Mutating a minibinder against transcription factor RcaD

Target, transcription factor RcaD (possibly a single domain): MDVKELKFLLKLLGCENYSAAIADVKPTPSMKASQRDSICRRLQELGFVGMREEVTKINIATAGKSLLANLEALEELPIAPEELQVLKASANGTITQGKTGLPAESRQAVIQGLVERGLLKVVEKKIKEVWLSDRGREYLCLEYNSQSNAKEITLKMLSDYLELLRQYHKSSQSESPPSEFTSTSPSKLDEGEILNLIRELDEELGTDNYLPIYHLRQKLQPPLLRKEVDLALYRLAAKDKIELSSLQEVRAYTPEQVEAGIPQDIGGRLFFIIVN

Starting binder: GADQAEELIRRFRRRLRGDPEAFRRLRRALREAFERFRRRRGRITPPGLIERIYHAVEQFLRAEAGRRGESPSELIEANREDVLADIRSVVLS

Predicted complex (target, then binder):
């Protein structure tokens, strides 16, 4: 998550119930609304925000064209008159939702129904509202760490953040305190042991020297922290013992599995371990 | 396997038309990558093959950035979508 995405989330923290109309999440003077919306969509893809959208432009899908071409062959129309009107209106190219001929109050419901059935394609959407998700709140409270870039914070910001953490800790007081109060981590595995574990997991799981990181985390966390695993992987890569490869085919994995990867500023999450 | 390597090479020839030496290096890298995966065949899914072939192209781009004195990250990012589209087209066809 980059600085611009963080600032978007921090703006939501200043909104009532962590929710706002997208227009009220103002970009910086140099940031256009298109950049703001792109950030919002990226955060939604990460699961950190929810949003409400409206479809603004549509075009008929191939299945919709086939339905129109075969109307006379059907004894019963499988669609409502309003749906047929939208298909006909969009048959010859992209149109705005206003050119569907439908009353304003019913447009989005009819359009969404046709999109869900694969008869209509969305050409353009507009974000109307955005809110911080429970996952986004959890991420800010438990998982976010600043990049190595130095930034000043005020003593008030530090105090407010510490108060958030104290409240969160109290809500989990049914669990034992973390055992990592010392700077030395006596339960740490050395890099050689971690490399051997990677080899063992690869063989056991049949990943053909392309081991997803989430398998390694399941074995090492606990006792290691997420950062300790990441550092060990970076050190092994720096010694040419492993290579790390980013995930490109995101849909092949669950959101939880993807989240186990190591985020980068540019490119996809580092996700696969290749032993050299 | 081998047919996929040659089809992908054909697509990249057009992209590297102005740099025959870079094309020859990419061709070699792709042939070596597909040969490696032939020995590991059978258990690699189509998404898994896409990931592995993309990694080979990414390593090539890093080497080319080094030869040109350019940023590897910038060269990789500039080509990511087009490279993946070609790999997906070849693997999923």
């Amino acid at each position: 998550m980059d600085v611009k995405e963080l600032k978007f989330l921090l703006k939501l923290l200043g909104c009532e119930n962590y929710s706002a109309a997208i227009a009220d999440v103002k970009p910086t003077p140099s940031m256009k609304a298109s950049q703001r919306d792109s950030i919002c969509r990226r955060l939604q893809e990460l699961g950190f925000v929810g949003m409400r959208e409206e479809v603004t432009k549509i075009n008929i899908a191939t299945a919709g064209k086939s339905l129109l071409a075969n109307l006379e062959a059907l004894e019963e129309l499988p669609i409502a008159p309003e749906e047929l009107q939208v298909l006909k209106a969009s048959a010859n190219g992209t149109i705005t939702q206003g050119k569907t001929g439908l009353p304003a109050e019913s447009r989005q419901a009819v359009i969404q129904g046709l999109v869900e059935r694969g008869l209509l394609k969305v050409v353009e959407k507009k974000i109307k509202e955005v809110w911080l998700s429970d996952r986004g709140r959890e991420y800010l409270c438990l998982e976010y760490n600043s990049q190595s870039n130095a930034k000043e914070i005020t003593l008030k910001m530090l105090s407010d953040y510490l108060e958030l953490l104290r409240q969160y800790h109290k809500s989990s007081q049914s669990e034992s305190p973390p055992s990592e109060f010392t700077s030395t981590s006596p339960s740490k595995l050395d890099e050689g042991e971690i490399l051997n574990l990677i080899r063992e997991l690869d063989e056991e799981l049949g990943t053909d020297n392309y081991l997803p990181i989430y398998h390694l985390r399941q074995k090492l966390q606990p006792p290691l922290l997420r950062k300790e695993v990441d550092l060990a992987l970076y050190r092994l890569a720096a010694k040419d013992k492993i290579e790390l490869s980013s995930l490109q085919e995101v849909r092949a994995y669950t959101p939880e599995q993807v989240e186990a990867g190591i985020p980068q500023d540019i490119g996809g999450r580092l996700f696969f371990i290749i032993v050299n | 396997g081998a047919d996929q390597a040659e089809e992908l090479i054909r697509r990249f020839r057009r992209r590297l038309r102005g740099d025959p030496e870079a094309f020859r290096r990419l061709r070699r890298a792709l042939r070596e990558a597909f040969e490696r995966f032939r020995r590991r065949r059978g258990r690699i899914t189509p998404p898994g093959l896409i990931e592995r072939i993309y990694h080979a192209v990414e390593q090539f781009l890093r080497a080319e950035a080094g030869r040109r004195g350019e940023s590897p990250s910038e060269l990789i990012e500039a080509n990511r979508e087009d490279v993946l589209a070609d790999i997906r087209s070849v693997v999923l066809s």

All structures and outcomes here are model predictions, not experimental results.

Could Arg43Phe + Glu51Ile + Glu58Asp + Gln59Met weaken the interaction? The binder's Glu51 lies against target Leu247, Gln248, Glu249 and Phe272, hydrogen-bonding to the backbone of Gln248 and Glu249 and, through its own backbone, to Tyr210. Glu58 grazes target Ser246, Gln59 grazes target Glu243, and Arg43 has no lasting partner. Yes, it likely weakens it greatly, and no reliable bound arrangement emerges. Isoleucine's side chain cannot accept hydrogen bonds, a plausible cause, though the other mutations may contribute.

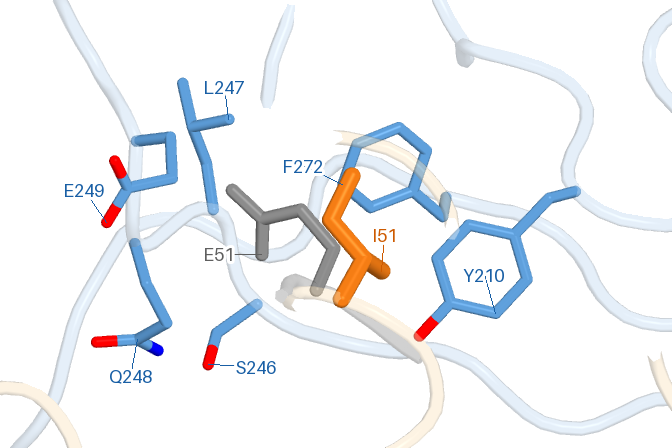
Glu51Ile overlaid on the earlier pose near target Tyr210, Gln248, Glu249 and Phe272, with the old side chain gray, the new orange and target residues blue. These views use one predicted model apiece and draw its polar contacts as dashes; the description keeps to bonds found in a majority of the models.

Is Arg43Tyr + Glu51Ile + Glu58Lys + Arg88Gln a good or bad idea for binding? This step alters the same three starting residues at 43, 51 and 58, plus Arg88, which forms a salt bridge with target Glu249. A bad idea: predicted binding drops sharply, again without a dependable pose. Ile51 is common to both steps, but neutralizing Arg88 could also hurt.

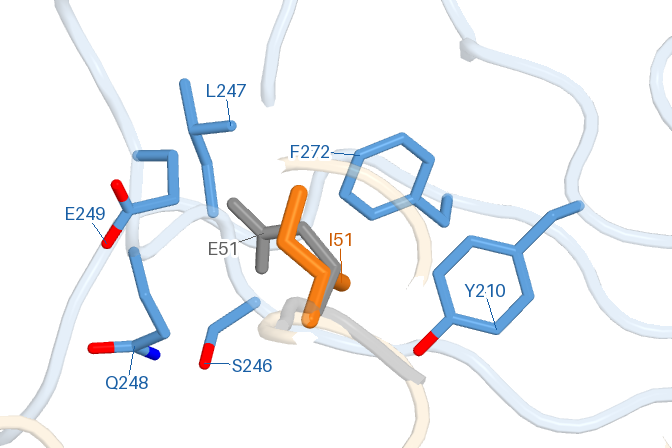
Glu51Ile overlaid on the earlier pose beside target Leu247, Gln248 and Glu249.

Is Arg43Lys + Leu84Val worth making? Arg43 has no regular partner, while Leu84 rests on target Gln248. Probably not; binding is predicted to fall. Val84 still meets Gln248, but the binder shifts, bringing its Arg80 against Gln248 and its Glu77 into a hydrogen bond with the target's Gly267 backbone. The shorter valine may fit less snugly, although the contacts offer no clear explanation.

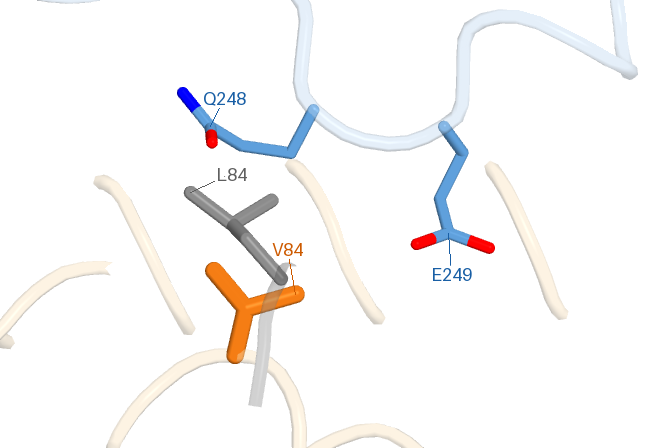
Leu84Val with target Gln248 and Glu249.

What word describes the effect of Arg40Lys + Glu51Leu + Ser73Phe + Glu77Asp? Besides the backbone-binding Glu51, this replaces Arg40, which brushes target Asp208, and Ser73 and Glu77, which respectively skim and press on target Ile266. Decline, and the predicted one is large. The model finds no convincing placement. Leucine, like isoleucine, probably leaves the target's backbone NH groups unsatisfied, though it is not tested alone.

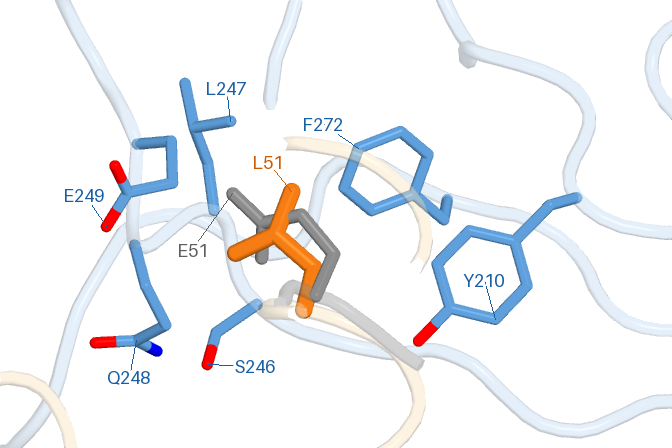
Glu51Leu overlaid on the earlier pose near target Gln248, Glu249 and Phe272.

Does Glu77Met + Arg80Tyr send binding up, down or leave it flat? Glu77 leans on target Ile266, and Arg80 only just reaches target Gln248. Down, the model predicts. Tyr80 packs and hydrogen-bonds with Gln248, but Met77 leaves Ile266 and merely grazes target Gly267. The lost packing may outweigh the new bond.

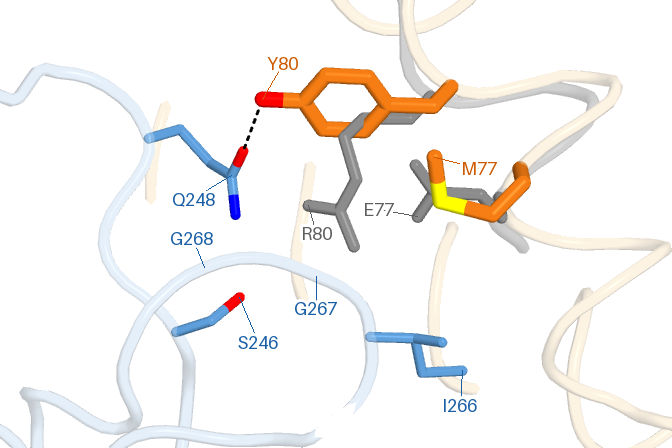
Arg80Tyr and Glu77Met with target Gln248, Ile266 and Gly267.

Could Arg40Gln + Glu51Lys + His55Gln + Glu77Leu weaken the interaction? Arg40 brushes target Asp208, Glu51 holds the Gln248 and Glu249 backbone, and Glu77 meets Ile266. His55 hydrogen-bonds to target Glu243 and Ser245 and lies against Ser245 and Ile274. Yes, a severe weakening is expected, with no trustworthy pose. Lysine donates hydrogen bonds where an acceptor seems needed, and losing the histidine ring may add to the damage.

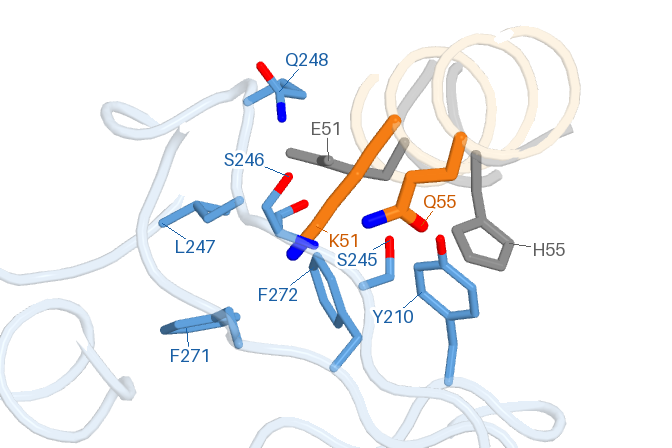
Glu51Lys and His55Gln overlaid on the earlier pose near target Tyr210, Ser245, Gln248 and Phe272.

Is Arg28Glu + Glu51Asp a good or bad idea? Arg28 has no stable target contact, while Glu51 still reaches target Tyr210, Leu247 through Glu249, and Phe272. A good idea: predicted affinity rises, and this becomes the best design so far, carrying both mutations forward. The pose adjusts, and Asp51 keeps the bonds to the Gln248 and Glu249 backbone while touching Glu249 and Phe272. A shorter acid may seat the helix better, though Glu28, still without a partner, could help indirectly.

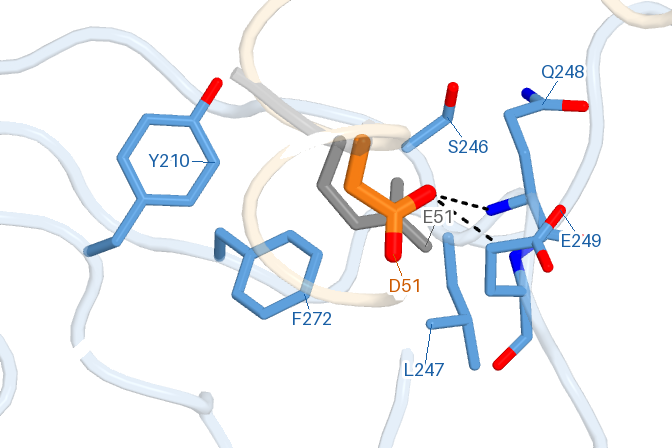
Glu51Asp with target Tyr210, Gln248, Glu249 and Phe272.

Is Arg39Glu + Ser73Ala worth making? Arg39 has no persistent partner, and Ser73 skims target Ile266. Not for binding; little change is expected, so the pair is set aside. Glu39 stays unengaged and Ala73 skims Ile266 too, suggesting that neither position contributes much in this design.

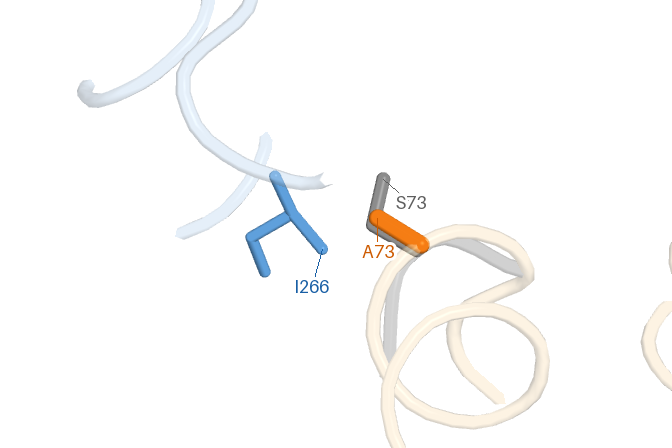
Ser73Ala beside target Ile266, with the old binder overlaid on the new pose.

What follows from His55Asn + Glu77Lys? His55 bonds to target Glu243 and Ser245 and covers Ile274, while Glu77 sits against target Ile266. Decline, predicted to be steep. Asn55 retains only Ser245, the binder moves, and its Ile44 leaves target Asp208. Lys77 still meets Ile266. Asparagine seems too small to span the histidine's site, although the charge reversal may also matter.

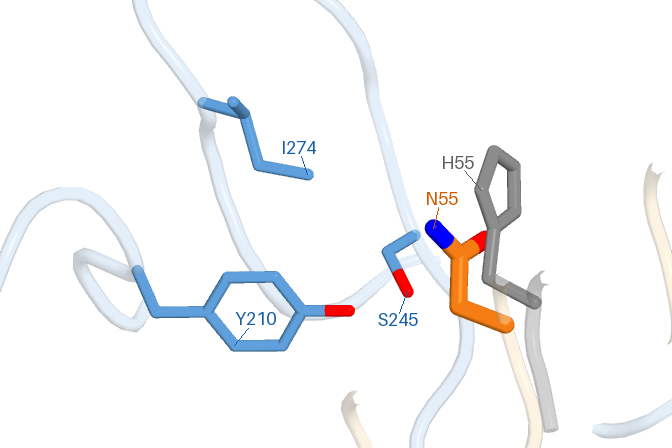
His55Asn with target Tyr210, Ser245 and Ile274, the old binder overlaid on the new pose.

Up, down or flat for Arg36His + Leu84Tyr? Arg36 lightly touches target Asp208, and Leu84 rests on target Gln248. Down, by prediction. His36 loses its contact, while Tyr84 keeps Gln248 and adds packing and a hydrogen bond with Glu249. The binder shifts: Asp51 gains a backbone bond to target Tyr210 but stops packing against Glu249, Ile44 leaves Asp208, and Arg80 loses a bond to Gln248. The bulky ring may win its contacts at its neighbors' expense.

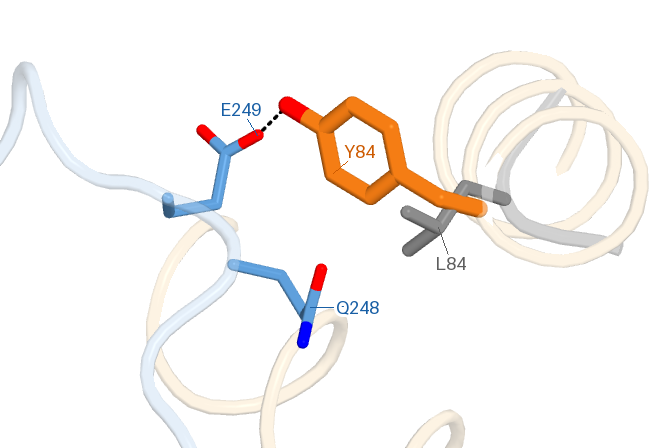
Leu84Tyr with target Gln248 and Glu249.

Could Ala56Pro + Glu74Arg weaken the interaction? Neither original residue makes lasting contact with the target. Unlikely; the model expects it to strengthen, and both mutations join the best design so far. Neither new residue finds a partner, and the binder's Pro47 loses its contact with target Ala252, so the contacts do not explain the gain.

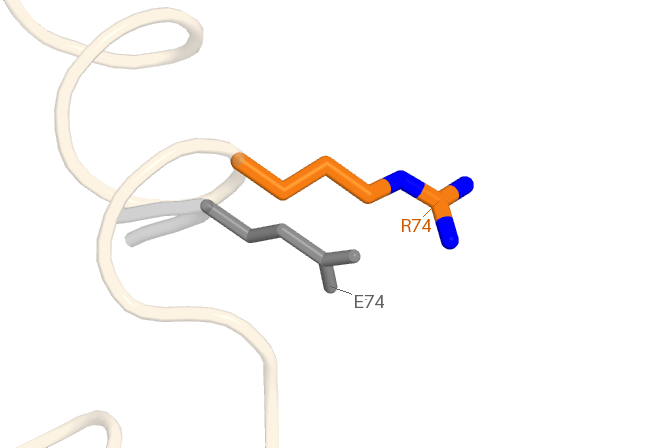
Glu74Arg, with no target residue near enough to draw.

Is Tyr54Trp + Gln59Lys + Ser71Asn + Ser73Ala a good or bad idea? At this point Tyr54 lies on target Gln248, Gln59 hydrogen-bonds to Glu243, Ser73 meets Ile266, and Ser71 has no regular partner. A good idea: computed affinity rises, and all four enter the best design so far. Trp54 keeps Gln248 and adds a hydrogen bond to target Ser246, Lys59 forms a salt bridge with Glu243, and Ala73 stays on Ile266. Asn71 and Pro72 settle against target Trp131. The binder's Arg62 pairs with target Asp134 and its Arg74 bonds to Ser19, though Arg80 releases Gln248. The wider interface probably helps, but no single mutation can take the credit.

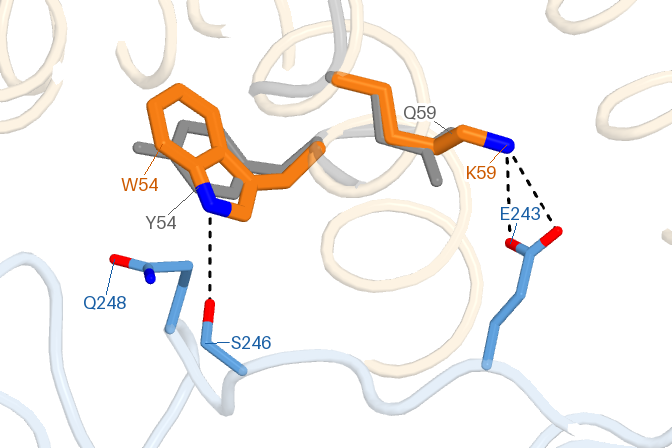
Tyr54Trp and Gln59Lys with target Glu243, Ser246 and Gln248, the old binder overlaid on the new pose.

Is Glu58Gln + Lys59Ser + Pro72Thr + Ala73Ile worth making? These residues respectively bond to target Ser246, pair with Glu243, rest on Trp131 and meet Ile266. Not for binding; it is predicted to hold about steady, and the mutations are dropped. Ser59 and Thr72 disengage, Arg62 loses target Asp134, and Arg74 loses Ser19 and a salt bridge to Glu129. In exchange, Gln58 moves onto Ile266, Ile73 covers Asp265 and Ile266, and Arg80 reaches Gln248 and Gly267. Gains and losses appear to cancel.

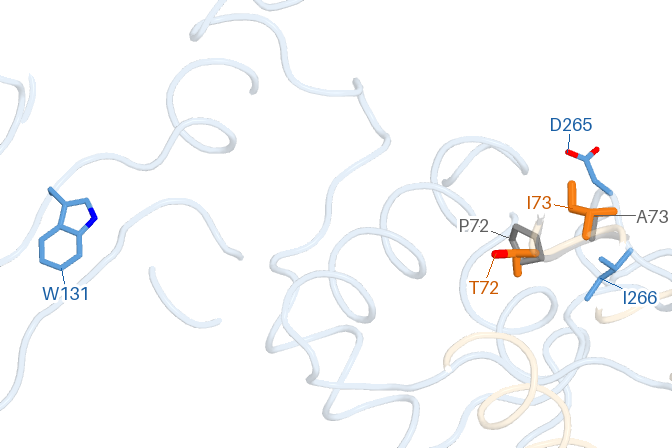
Ala73Ile and Pro72Thr with target Trp131, Asp265 and Ile266.

What word sums up Arg52Lys + Lys59Met? Arg52 bonds to the backbone of target Thr207 and Asp208, forms a salt bridge with Asp208 and lies on Tyr210, while Lys59 pairs with target Glu243. Decline, and a large one in the model. Lys52 keeps Asp208 and Tyr210 but loses Thr207, Met59 disengages, and the binder's Arg40 leaves Asp208. Since the previous step tolerated losing Lys59, arginine's broad hydrogen-bonding head may be the greater loss, though compensation there leaves this uncertain.

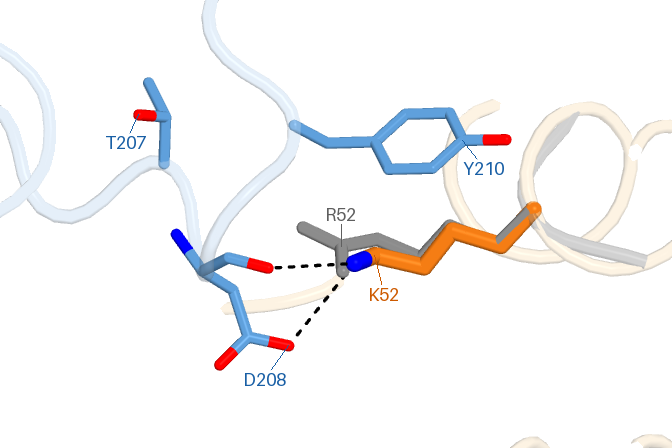
Arg52Lys with target Thr207, Asp208 and Tyr210.

The best design overall carries Arg28Glu + Glu51Asp + Tyr54Trp + Ala56Pro + Gln59Lys + Ser71Asn + Ser73Ala + Glu74Arg. It is predicted to bind far better than the start, with a confidently modelled interface.

Final binder: GADQAEELIRRFRRRLRGDPEAFRRLREALREAFERFRRRRGRITPPGLIDRIWHPVEKFLRAEAGRRGENPARLIEANREDVLADIRSVVLS

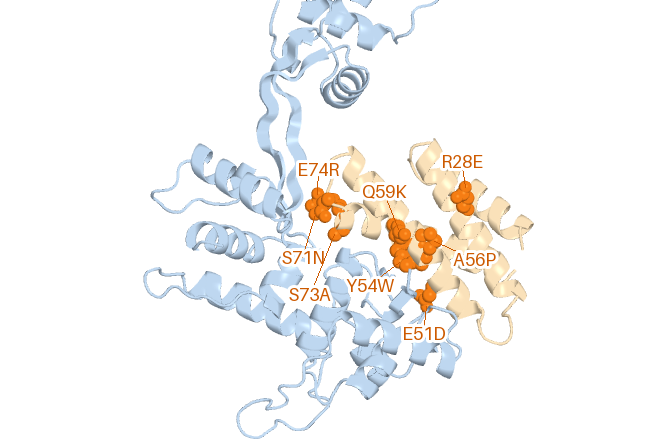
The final complex, with the target pale blue, the binder pale orange and side chains that differ from the start as orange spheres.

The predictions favor a core on the binder's third helix: an acid at 51, preferably aspartate, for the target's Gln248 and Glu249 backbone; arginine at 52 for Thr207, Asp208 and Tyr210; tryptophan at 54 for Ser246 and Gln248; and histidine at 55 for Glu243, Ser245 and Ile274. Around it, positive side chains meet target acids: Arg36 and Arg40 at Asp208, Lys59 at Glu243, Arg62 at Asp134, Arg74 at Glu129 and Arg88 at Glu249. Leu84 suits target Gln248 and Glu77 suits Ile266, while the contacts near Trp131 look exchangeable. Although mutations were only tried in combination, the predictions argue against hydrophobic or positive residues at 51, lysine at 52, amides at 55, and valine or tyrosine at 84.